The target is a VOC domain-containing protein.

Target sequence: MPVTGPDFVSLQVRDLDAAQAFYEQYLGLVRSQAGPPHAVVFETKPIAFALRDVVPGTDLASVAQPGIGAAIWLHGTGVQAIHDALVADGHTIVSAPVDGPFGRTFTFADPDGYHVTLHDRA

Starting nanobody, numbered sequentially rather than by an antibody scheme: QVQLQESGGGLVQPGGSLTLSCAASGYTDIALADGWFRQAPGKENEGVAAIMVSVGRTTYADSVKGRFTISRDNAKDTVYLRMNSLKPEDTAIYYCASQVENRKTGEFTVYWGQGTQVTVSS

Folding the sequences together gives this model.
Amino acid sequence: MPVTGPDFVSLQVRDLDAAQAFYEQYLGLVRSQAGPPHAVVFETKPIAFALRDVVPGTDLASVAQPGIGAAIWLHGTGVQAIHDALVADGHTIVSAPVDGPFGRTFTFADPDGYHVTLHDRA
Amino acid sequence: QVQLQESGGGLVQPGGSLTLSCAASGYTDIALADGWFRQAPGKENEGVAAIMVSVGRTTYADSVKGRFTISRDNAKDTVYLRMNSLKPEDTAIYYCASQVENRKTGEFTVYWGQGTQVTVSS
Repeated sequence: MPVTGPDFVSLQVRDLDAAQAFYEQYLGLVRSQAGPPHAVVFETKPIAFALRDVVPGTDLASVAQPGIGAAIWLHGTGVQAIHDALVADGHTIVSAPVDGPFGRTFTFADPDGYHVTLHDRA
Repeated sequence: QVQLQESGGGLVQPGGSLTLSCAASGYTDIALADGWFRQAPGKENEGVAAIMVSVGRTTYADSVKGRFTISRDNAKDTVYLRMNSLKPEDTAIYYCASQVENRKTGEFTVYWGQGTQVTVSS
């Protein structure tokens, strides 16, 4: 099989430092020390998750929900605590927490408007 | 409105096998995931197994790995739990659940069946 599947995900963001701080503060992601200067690559599994500067010619600021039509699901622990911290600081919750086949699951909008779903069942 | 109906429960001896079924109807969208949960008297509801509807990826509670198999017939909207090597501690009411995402709002709703009793006793 020549293609083995998804290898990494990269999000274009309007303010790389602000986006890095958001994901580090709320999701506890750890930046890899090896990466290009225009991107932040996090040490995540099973694939790398990264943020990068907007590609020249892209007007991300005019887009209300970047990445619409794609689903970004992240697995972790402490899902309720992450939700509560986001709410306390006034961040947007797209879908409130539910308990179901994915465990405790909710969706938030990140600083650029990407919808990100967190769940705690591996 | 989504309706879930479990069947296949009953009394079985230790070491025996049962297959539970959960027939779903009334979806306006395809469910994201289906799962089986169980509740023994005096105990909390425990997630047993889950299956992602579109891709078929499965997860299991550690207590049932290697003994239980979840599967789904997408043409019939029916999810199954094949339970082998049953133990007295598997005695519980088993519930199926289906997590659905609203296409317009992104909101999650989890629908539950009414439950089917499984009793493992000699």

All structures and binding effects here are computed predictions, not laboratory measurements.

## Position 34

Is Asp34Gly, in the binder's CDR1, a good idea or a bad idea for binding?

A bad idea: predicted binding drops. Asp34 only grazes the target's Pro101, yet with glycine the nanobody cannot be placed reliably. So light a contact hardly explains this; glycine may leave the loop too flexible.

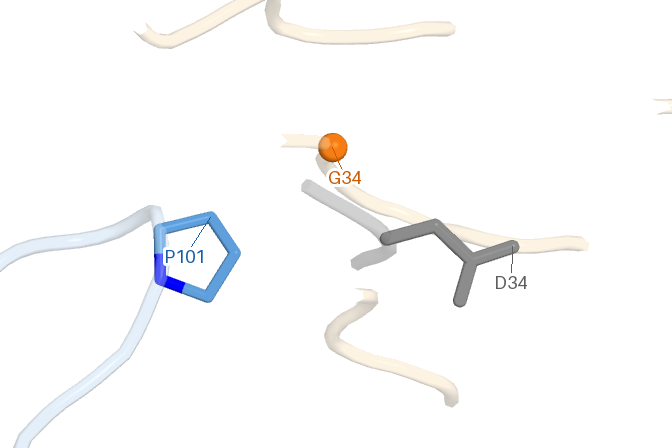
Asp34Gly near the target's Pro101, with the old side chain gray, the new one orange and target residues blue. Each close-up shows one of several predicted models, with close polar atoms joined by dashes; the text follows the consensus of the predictions, so the two can differ.

## Position 106

How would you characterise the effect of Gly106Leu, in CDR3?

Unfavourable: modelled binding suffers. Gly106 brushes the target's Ser95, and the leucine variant has no dependable binding position. The contacts do not reveal why, and the starting design stays.

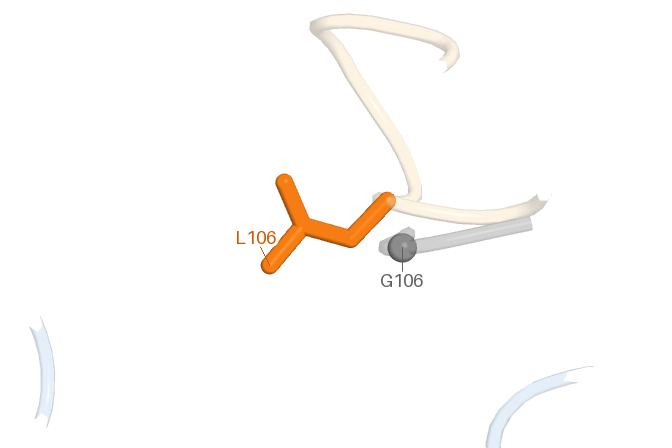
Gly106Leu laid onto the earlier design's pose, with no target residue close enough to draw.

## Position 52

Is Met52Trp, in CDR2, a gain-of-affinity swap?

No, predicted affinity is about unchanged. Met52 rests against the target's Phe102. Tryptophan could in principle stack on that ring, but the variant's placement is too uncertain to tell, so methionine stays.

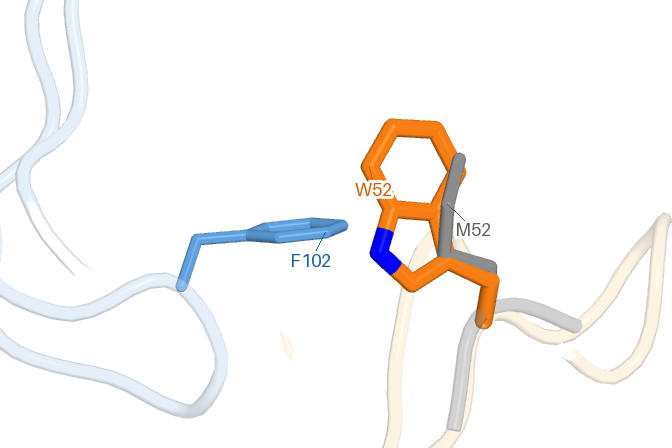
Met52Trp beside the target's Phe102.

## Position 57

What about Arg57Tyr, in CDR2: good or bad for binding?

Very good: predicted affinity rises sharply. Arg57 has no lasting contact with the target, whereas tyrosine lies against its Phe102. An uncharged, largely hydrophobic side chain probably suits that nonpolar ring better.

The surrounding contacts shift too. The binder's Ala50 and Thr59 now meet Phe102, while its Leu32 and Gln99 let go, and its Met52 replaces Phe108 against the target's Trp73. This variant becomes the best design so far.

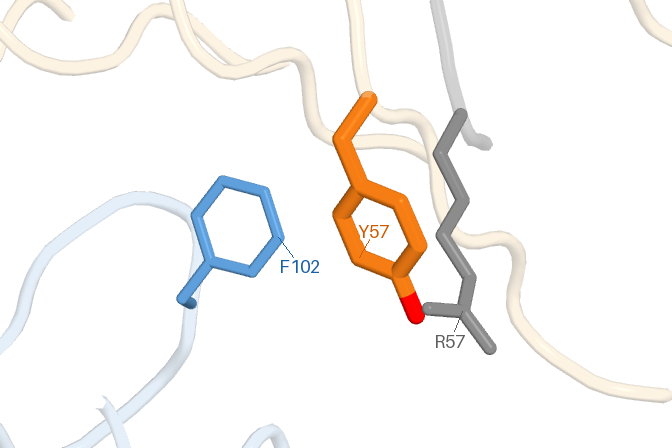
Arg57Tyr beside the target's Phe102.

## Position 32

What effect does Leu32Ala, in CDR1, have on binding?

An unfavourable one: computed binding weakens. Leu32 leans on the target's Trp73, while alanine makes no consistent contact, suggesting that leucine's hydrophobic bulk is useful.

Elsewhere, the binder's Thr59 and Phe108 lose their packing with the target's Arg121 and Phe106, respectively. A backbone hydrogen bond to the target's Ser95 passes from the binder's Gly106 to Phe108. Leucine is kept.

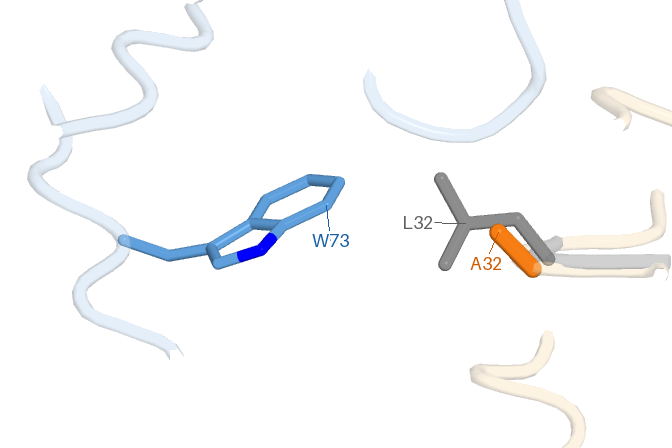
Leu32Ala beside the target's Trp73.

## Position 107

Does Glu107Gln, in CDR3, gain affinity?

No, expected affinity stays about level. Glu107 only skims the target's Ser95. Glutamine, whose amide can donate hydrogen bonds, forms one to the backbone of the target's Val94.

The binder's Phe108 also reaches the target's Thr117 and takes over Gly106's backbone bond to Ser95. These changes bring no net benefit, and the swap is left out.

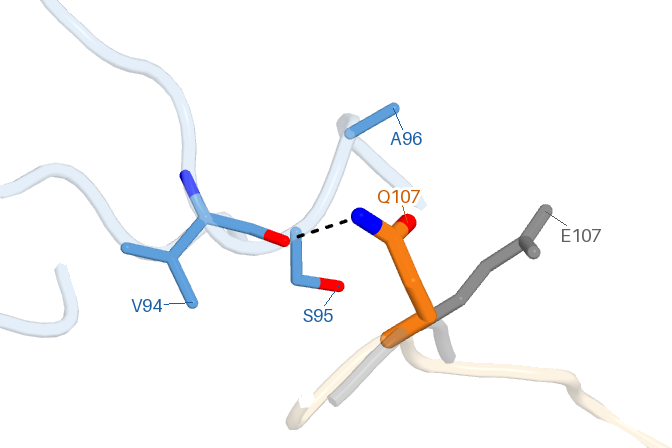
Glu107Gln with the target's Val94, Ser95 and Ala96.

## Position 50

Is Ala50Val, in CDR2, a good move or a bad one?

A very bad one: predicted binding falls steeply. Ala50 fits against the target's Pro101 and Phe102, but valine keeps only Pro101. The binder's Tyr57 and Thr59 also lose Phe102, and its Met52 loses Trp73.

The binder's Gln99 and Phe108 regain contacts they had at the start, without making up the loss. Valine's branch probably pushes CDR2 away from Phe102, so alanine stays.

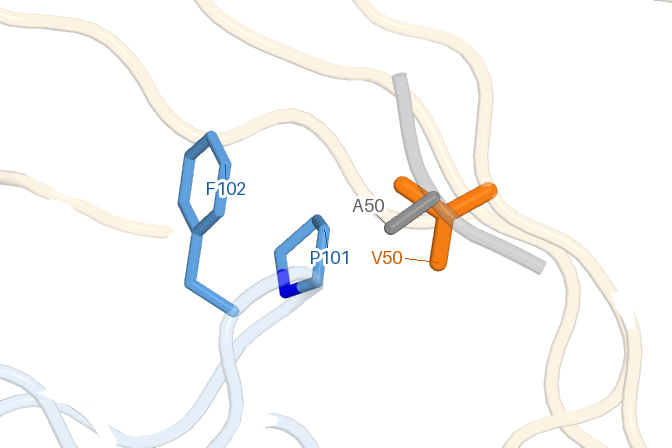
Ala50Val with the target's Pro101 and Phe102.

## Position 57 again

How does Tyr57Glu affect binding?

Very unfavourably: modelled binding suffers badly. Tyr57 covers the target's Phe102, and with glutamate no convincing complex emerges. A carboxylate is costly to remove from water, and a nonpolar ring probably offers little in return. Tyrosine is retained.

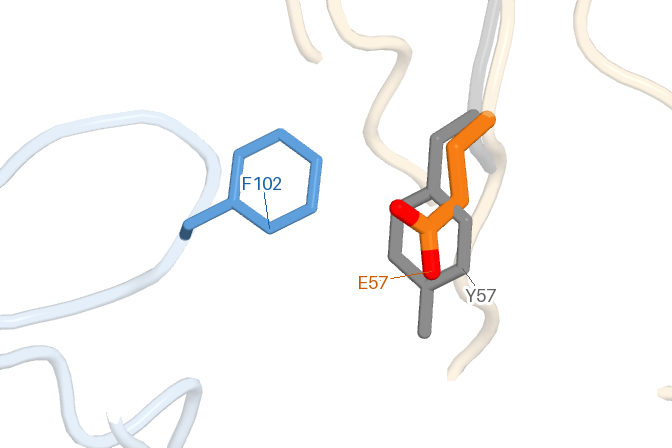
Tyr57Glu laid onto the earlier design's pose, beside the target's Phe102.

## Position 35

Is Gly35Phe, in CDR1, an affinity-raising swap?

No, it greatly reduces predicted affinity. Gly35 just reaches the target's Pro101, and the phenylalanine variant finds no reliable fit. There may be no room for a ring here, so glycine stays.

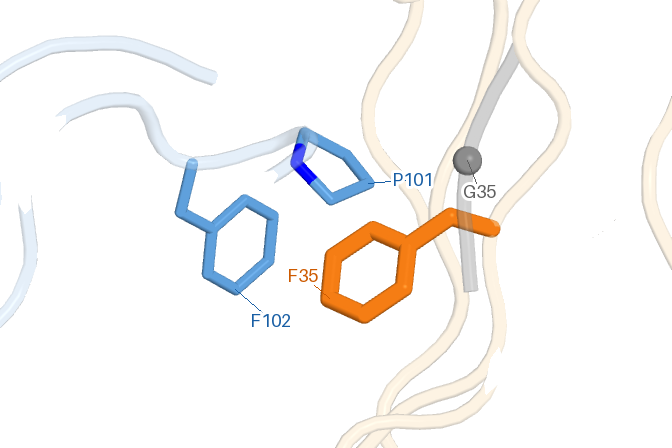
Gly35Phe with the target's Pro101 and Phe102.

## Position 106 again

With Tyr57 in place, is Gly106Leu a good idea or a bad idea?

A good idea: predicted affinity rises. Leucine preserves glycine's backbone hydrogen bond to the target's Ser95 and adds hydrophobic contact with the target's Val94.

The same swap fared worse in the starting design, where Gly106 only brushed Ser95. Arg57Tyr is the sole difference between the two backgrounds, so it may seat the nanobody in a way that lets leucine reach Val94. The best design so far now carries both swaps.

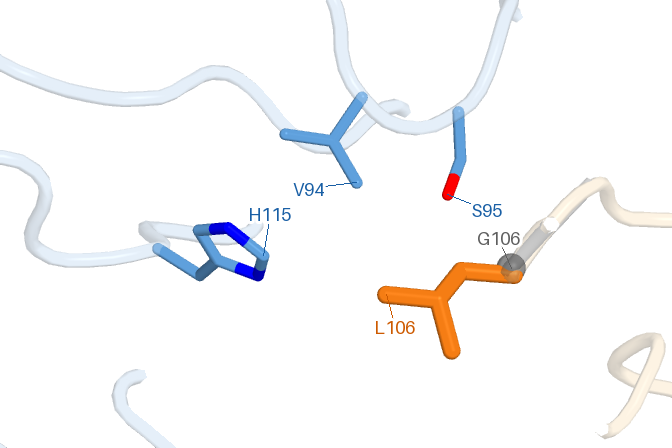
Gly106Leu with the target's Val94, Ser95 and His115.

## Position 107 again

How would you describe the effect of Glu107Gln next to Leu106?

Neutral: computed binding is essentially unaltered. Glutamate's faint contact with the target's Ser95 gives way to hydrogen bonds with the backbone of its Val94 and Ala96, while the binder's Phe108 loses the target's Phe106.

Such bonds may do little more than replace bonds to water. Glu107 remains.

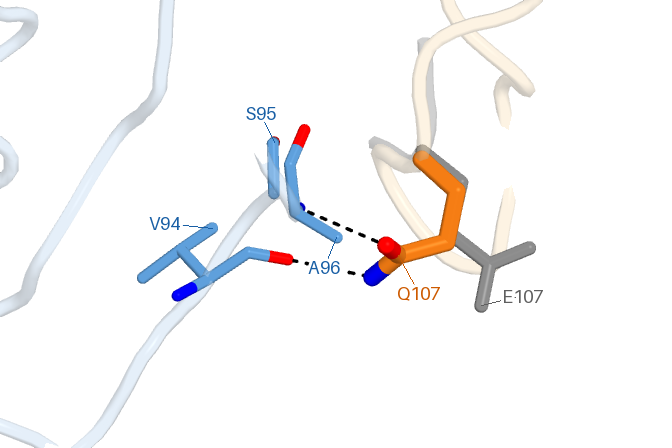
Glu107Gln with the target's Val94, Ser95 and Ala96.

## Back to position 57

Does Tyr57Asp improve affinity?

No, predicted affinity is far lower. Tyrosine's contact with the target's Phe102 gives way to a complex that cannot be modelled with confidence. As with glutamate, a charge beside this ring is the likely problem. Tyr57 stays.

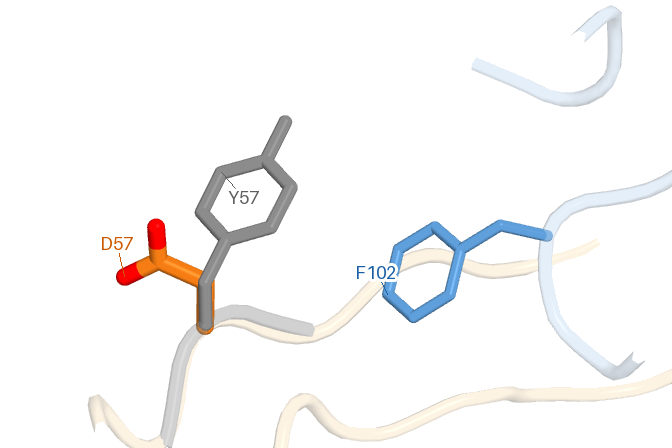
Tyr57Asp laid onto the earlier design's pose, beside the target's Phe102.

## Position 101

Is Glu101Gln, in the binder's CDR3, good or bad for binding?

Good: expected affinity rises. Glu101 has no persistent target contact, and glutamine only brushes the target's Ser95. Farther away, the binder's Gly47 gains a backbone hydrogen bond to the target's Arg121, while its Leu32 loosens from Trp73.

These contacts do not clearly explain the gain, though removing a charge near the target's Asp99 loop might help. Gln101 joins the best design so far.

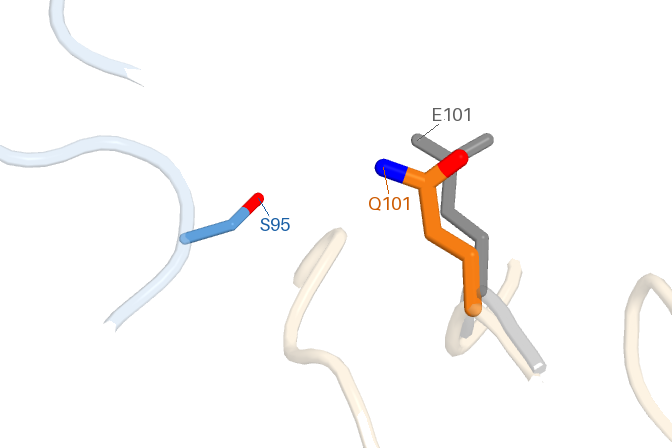
Glu101Gln near the target's Ser95.

## Position 33

What does Ala33Val, in CDR1, do to binding?

It is unfavourable: predicted binding suffers. Both side chains sit against the target's Pro101 and Phe102. With valine, however, the binder's Gln99 loses Pro101, and its Thr59 loses a hydrogen bond to the backbone of the target's Ala122.

The extra bulk seems to nudge the partners out of their close fit, so alanine is kept.

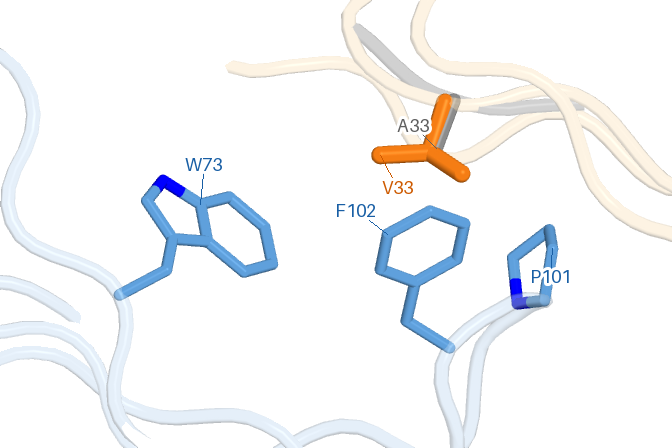
Ala33Val with the target's Trp73, Pro101 and Phe102.

## Position 35 again

Is Gly35Tyr a gain-of-affinity swap?

No, modelled affinity falls a long way. Glycine lies at the edge of the target's Pro101, and tyrosine leaves the nanobody without a credible placement. Both aromatic swaps point to crowding, either against the target or within the nanobody. Gly35 stays.

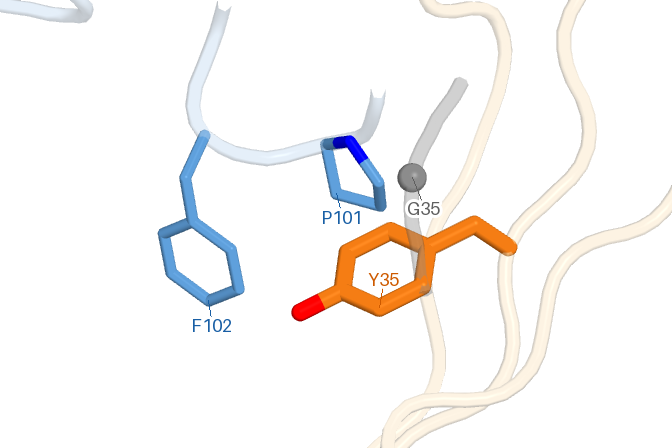
Gly35Tyr with the target's Pro101 and Phe102.

## Position 57 revisited

And Tyr57Leu: good idea or bad idea?

Neither, really: predicted binding holds steady. Leucine makes only light contact with the target's Phe102, where tyrosine sits firmly, so an aromatic ring appears unnecessary.

Arginine, glutamate and aspartate all fare much worse than tyrosine, which suggests that being uncharged and hydrophobic matters more than exact shape. With nothing gained, Tyr57 is kept.

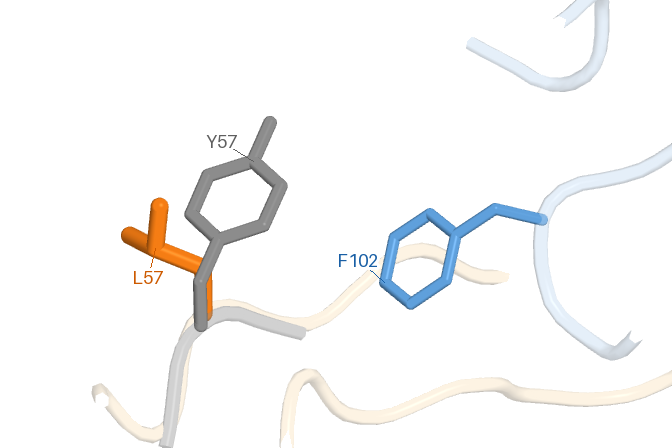
Tyr57Leu beside the target's Phe102.

## Position 32 again

How would you characterise the effect of Leu32Ser?

Unfavourable: computed binding declines. Leucine by now only grazes the target's Trp73, as does serine, but the binder's Phe108 loses the target's Phe106, just as with alanine here.

Leucine may therefore help by supporting the binder's loops as well as through direct contact. It stays.

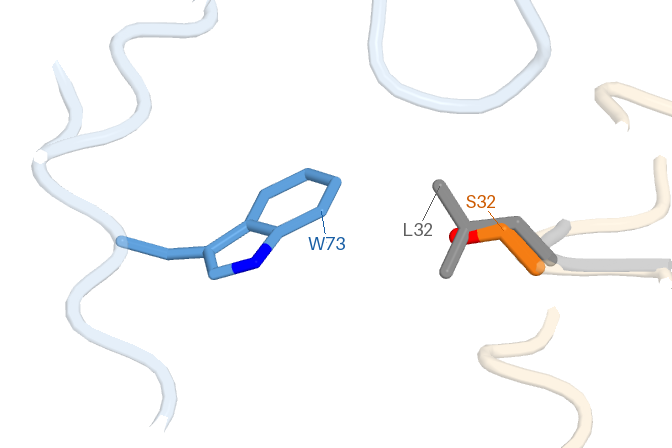
Leu32Ser beside the target's Trp73.

## Position 106 revisited

Does Leu106Met raise affinity?

No, predicted affinity is about the same. Methionine keeps both the packing against the target's Val94 and the backbone hydrogen bond to its Ser95. Either hydrophobic side chain seems to serve in this background, and leucine remains.

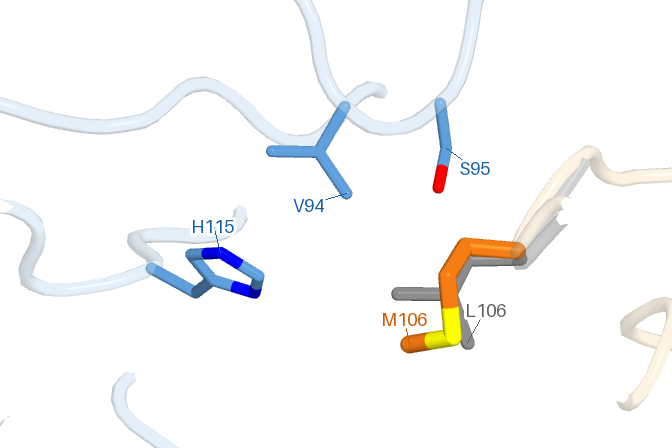
Leu106Met with the target's Val94, Ser95 and His115.

## What the predictions favor

The best design overall carries Arg57Tyr, Glu101Gln and Gly106Leu. It is predicted to bind far better than the starting nanobody, and its interface is modelled with confidence.

Final sequence: QVQLQESGGGLVQPGGSLTLSCAASGYTDIALADGWFRQAPGKENEGVAAIMVSVGYTTYADSVKGRFTISRDNAKDTVYLRMNSLKPEDTAIYYCASQVQNRKTLEFTVYWGQGTQVTVSS

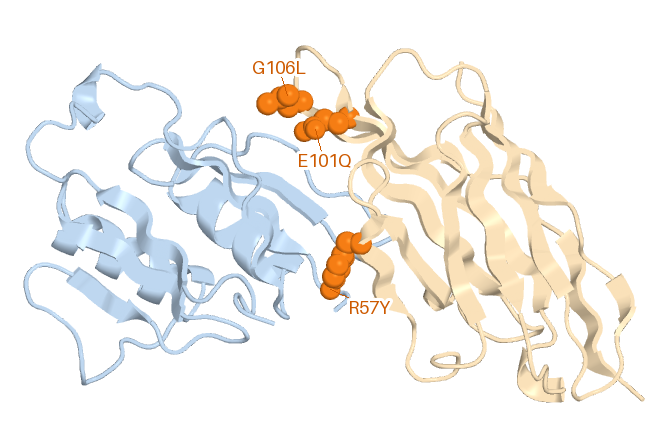
The final complex, with the target pale blue, the binder pale orange and the side chains that differ from the start as orange spheres.

The modelled interface centres on the target's Pro101 and Phe102. The binder's Ala33 and Ala50 touch both, its Phe37 and Gln99 meet Pro101, and its Met52, Tyr57 and Thr59 surround Phe102. Here the predictions favor small residues at binder positions 33, 35 and 50, and an uncharged, hydrophobic side chain such as tyrosine or leucine at 57.

A second patch involves CDR3. The binder's Leu106 meets the target's Val94 and Ser95, its Phe108 covers Ser95, Val98, Thr105 and Phe106, and its Val110 adds to the contact with Val98. With Tyr57 present, the predictions favor leucine or methionine at binder position 106. They also prefer glutamine to glutamate at 101, while either serves at 107.

Hydrogen bonds complete the interface, from the backbone of the binder's Gly47 and Val48 to the target's Arg121, and from its Thr59 to the backbone of the target's Ala122.

In the binder, the predictions argue against a charge at 57, aromatic rings at 35, valine at 33 or 50, shrinking Leu32 and replacing Asp34 with glycine.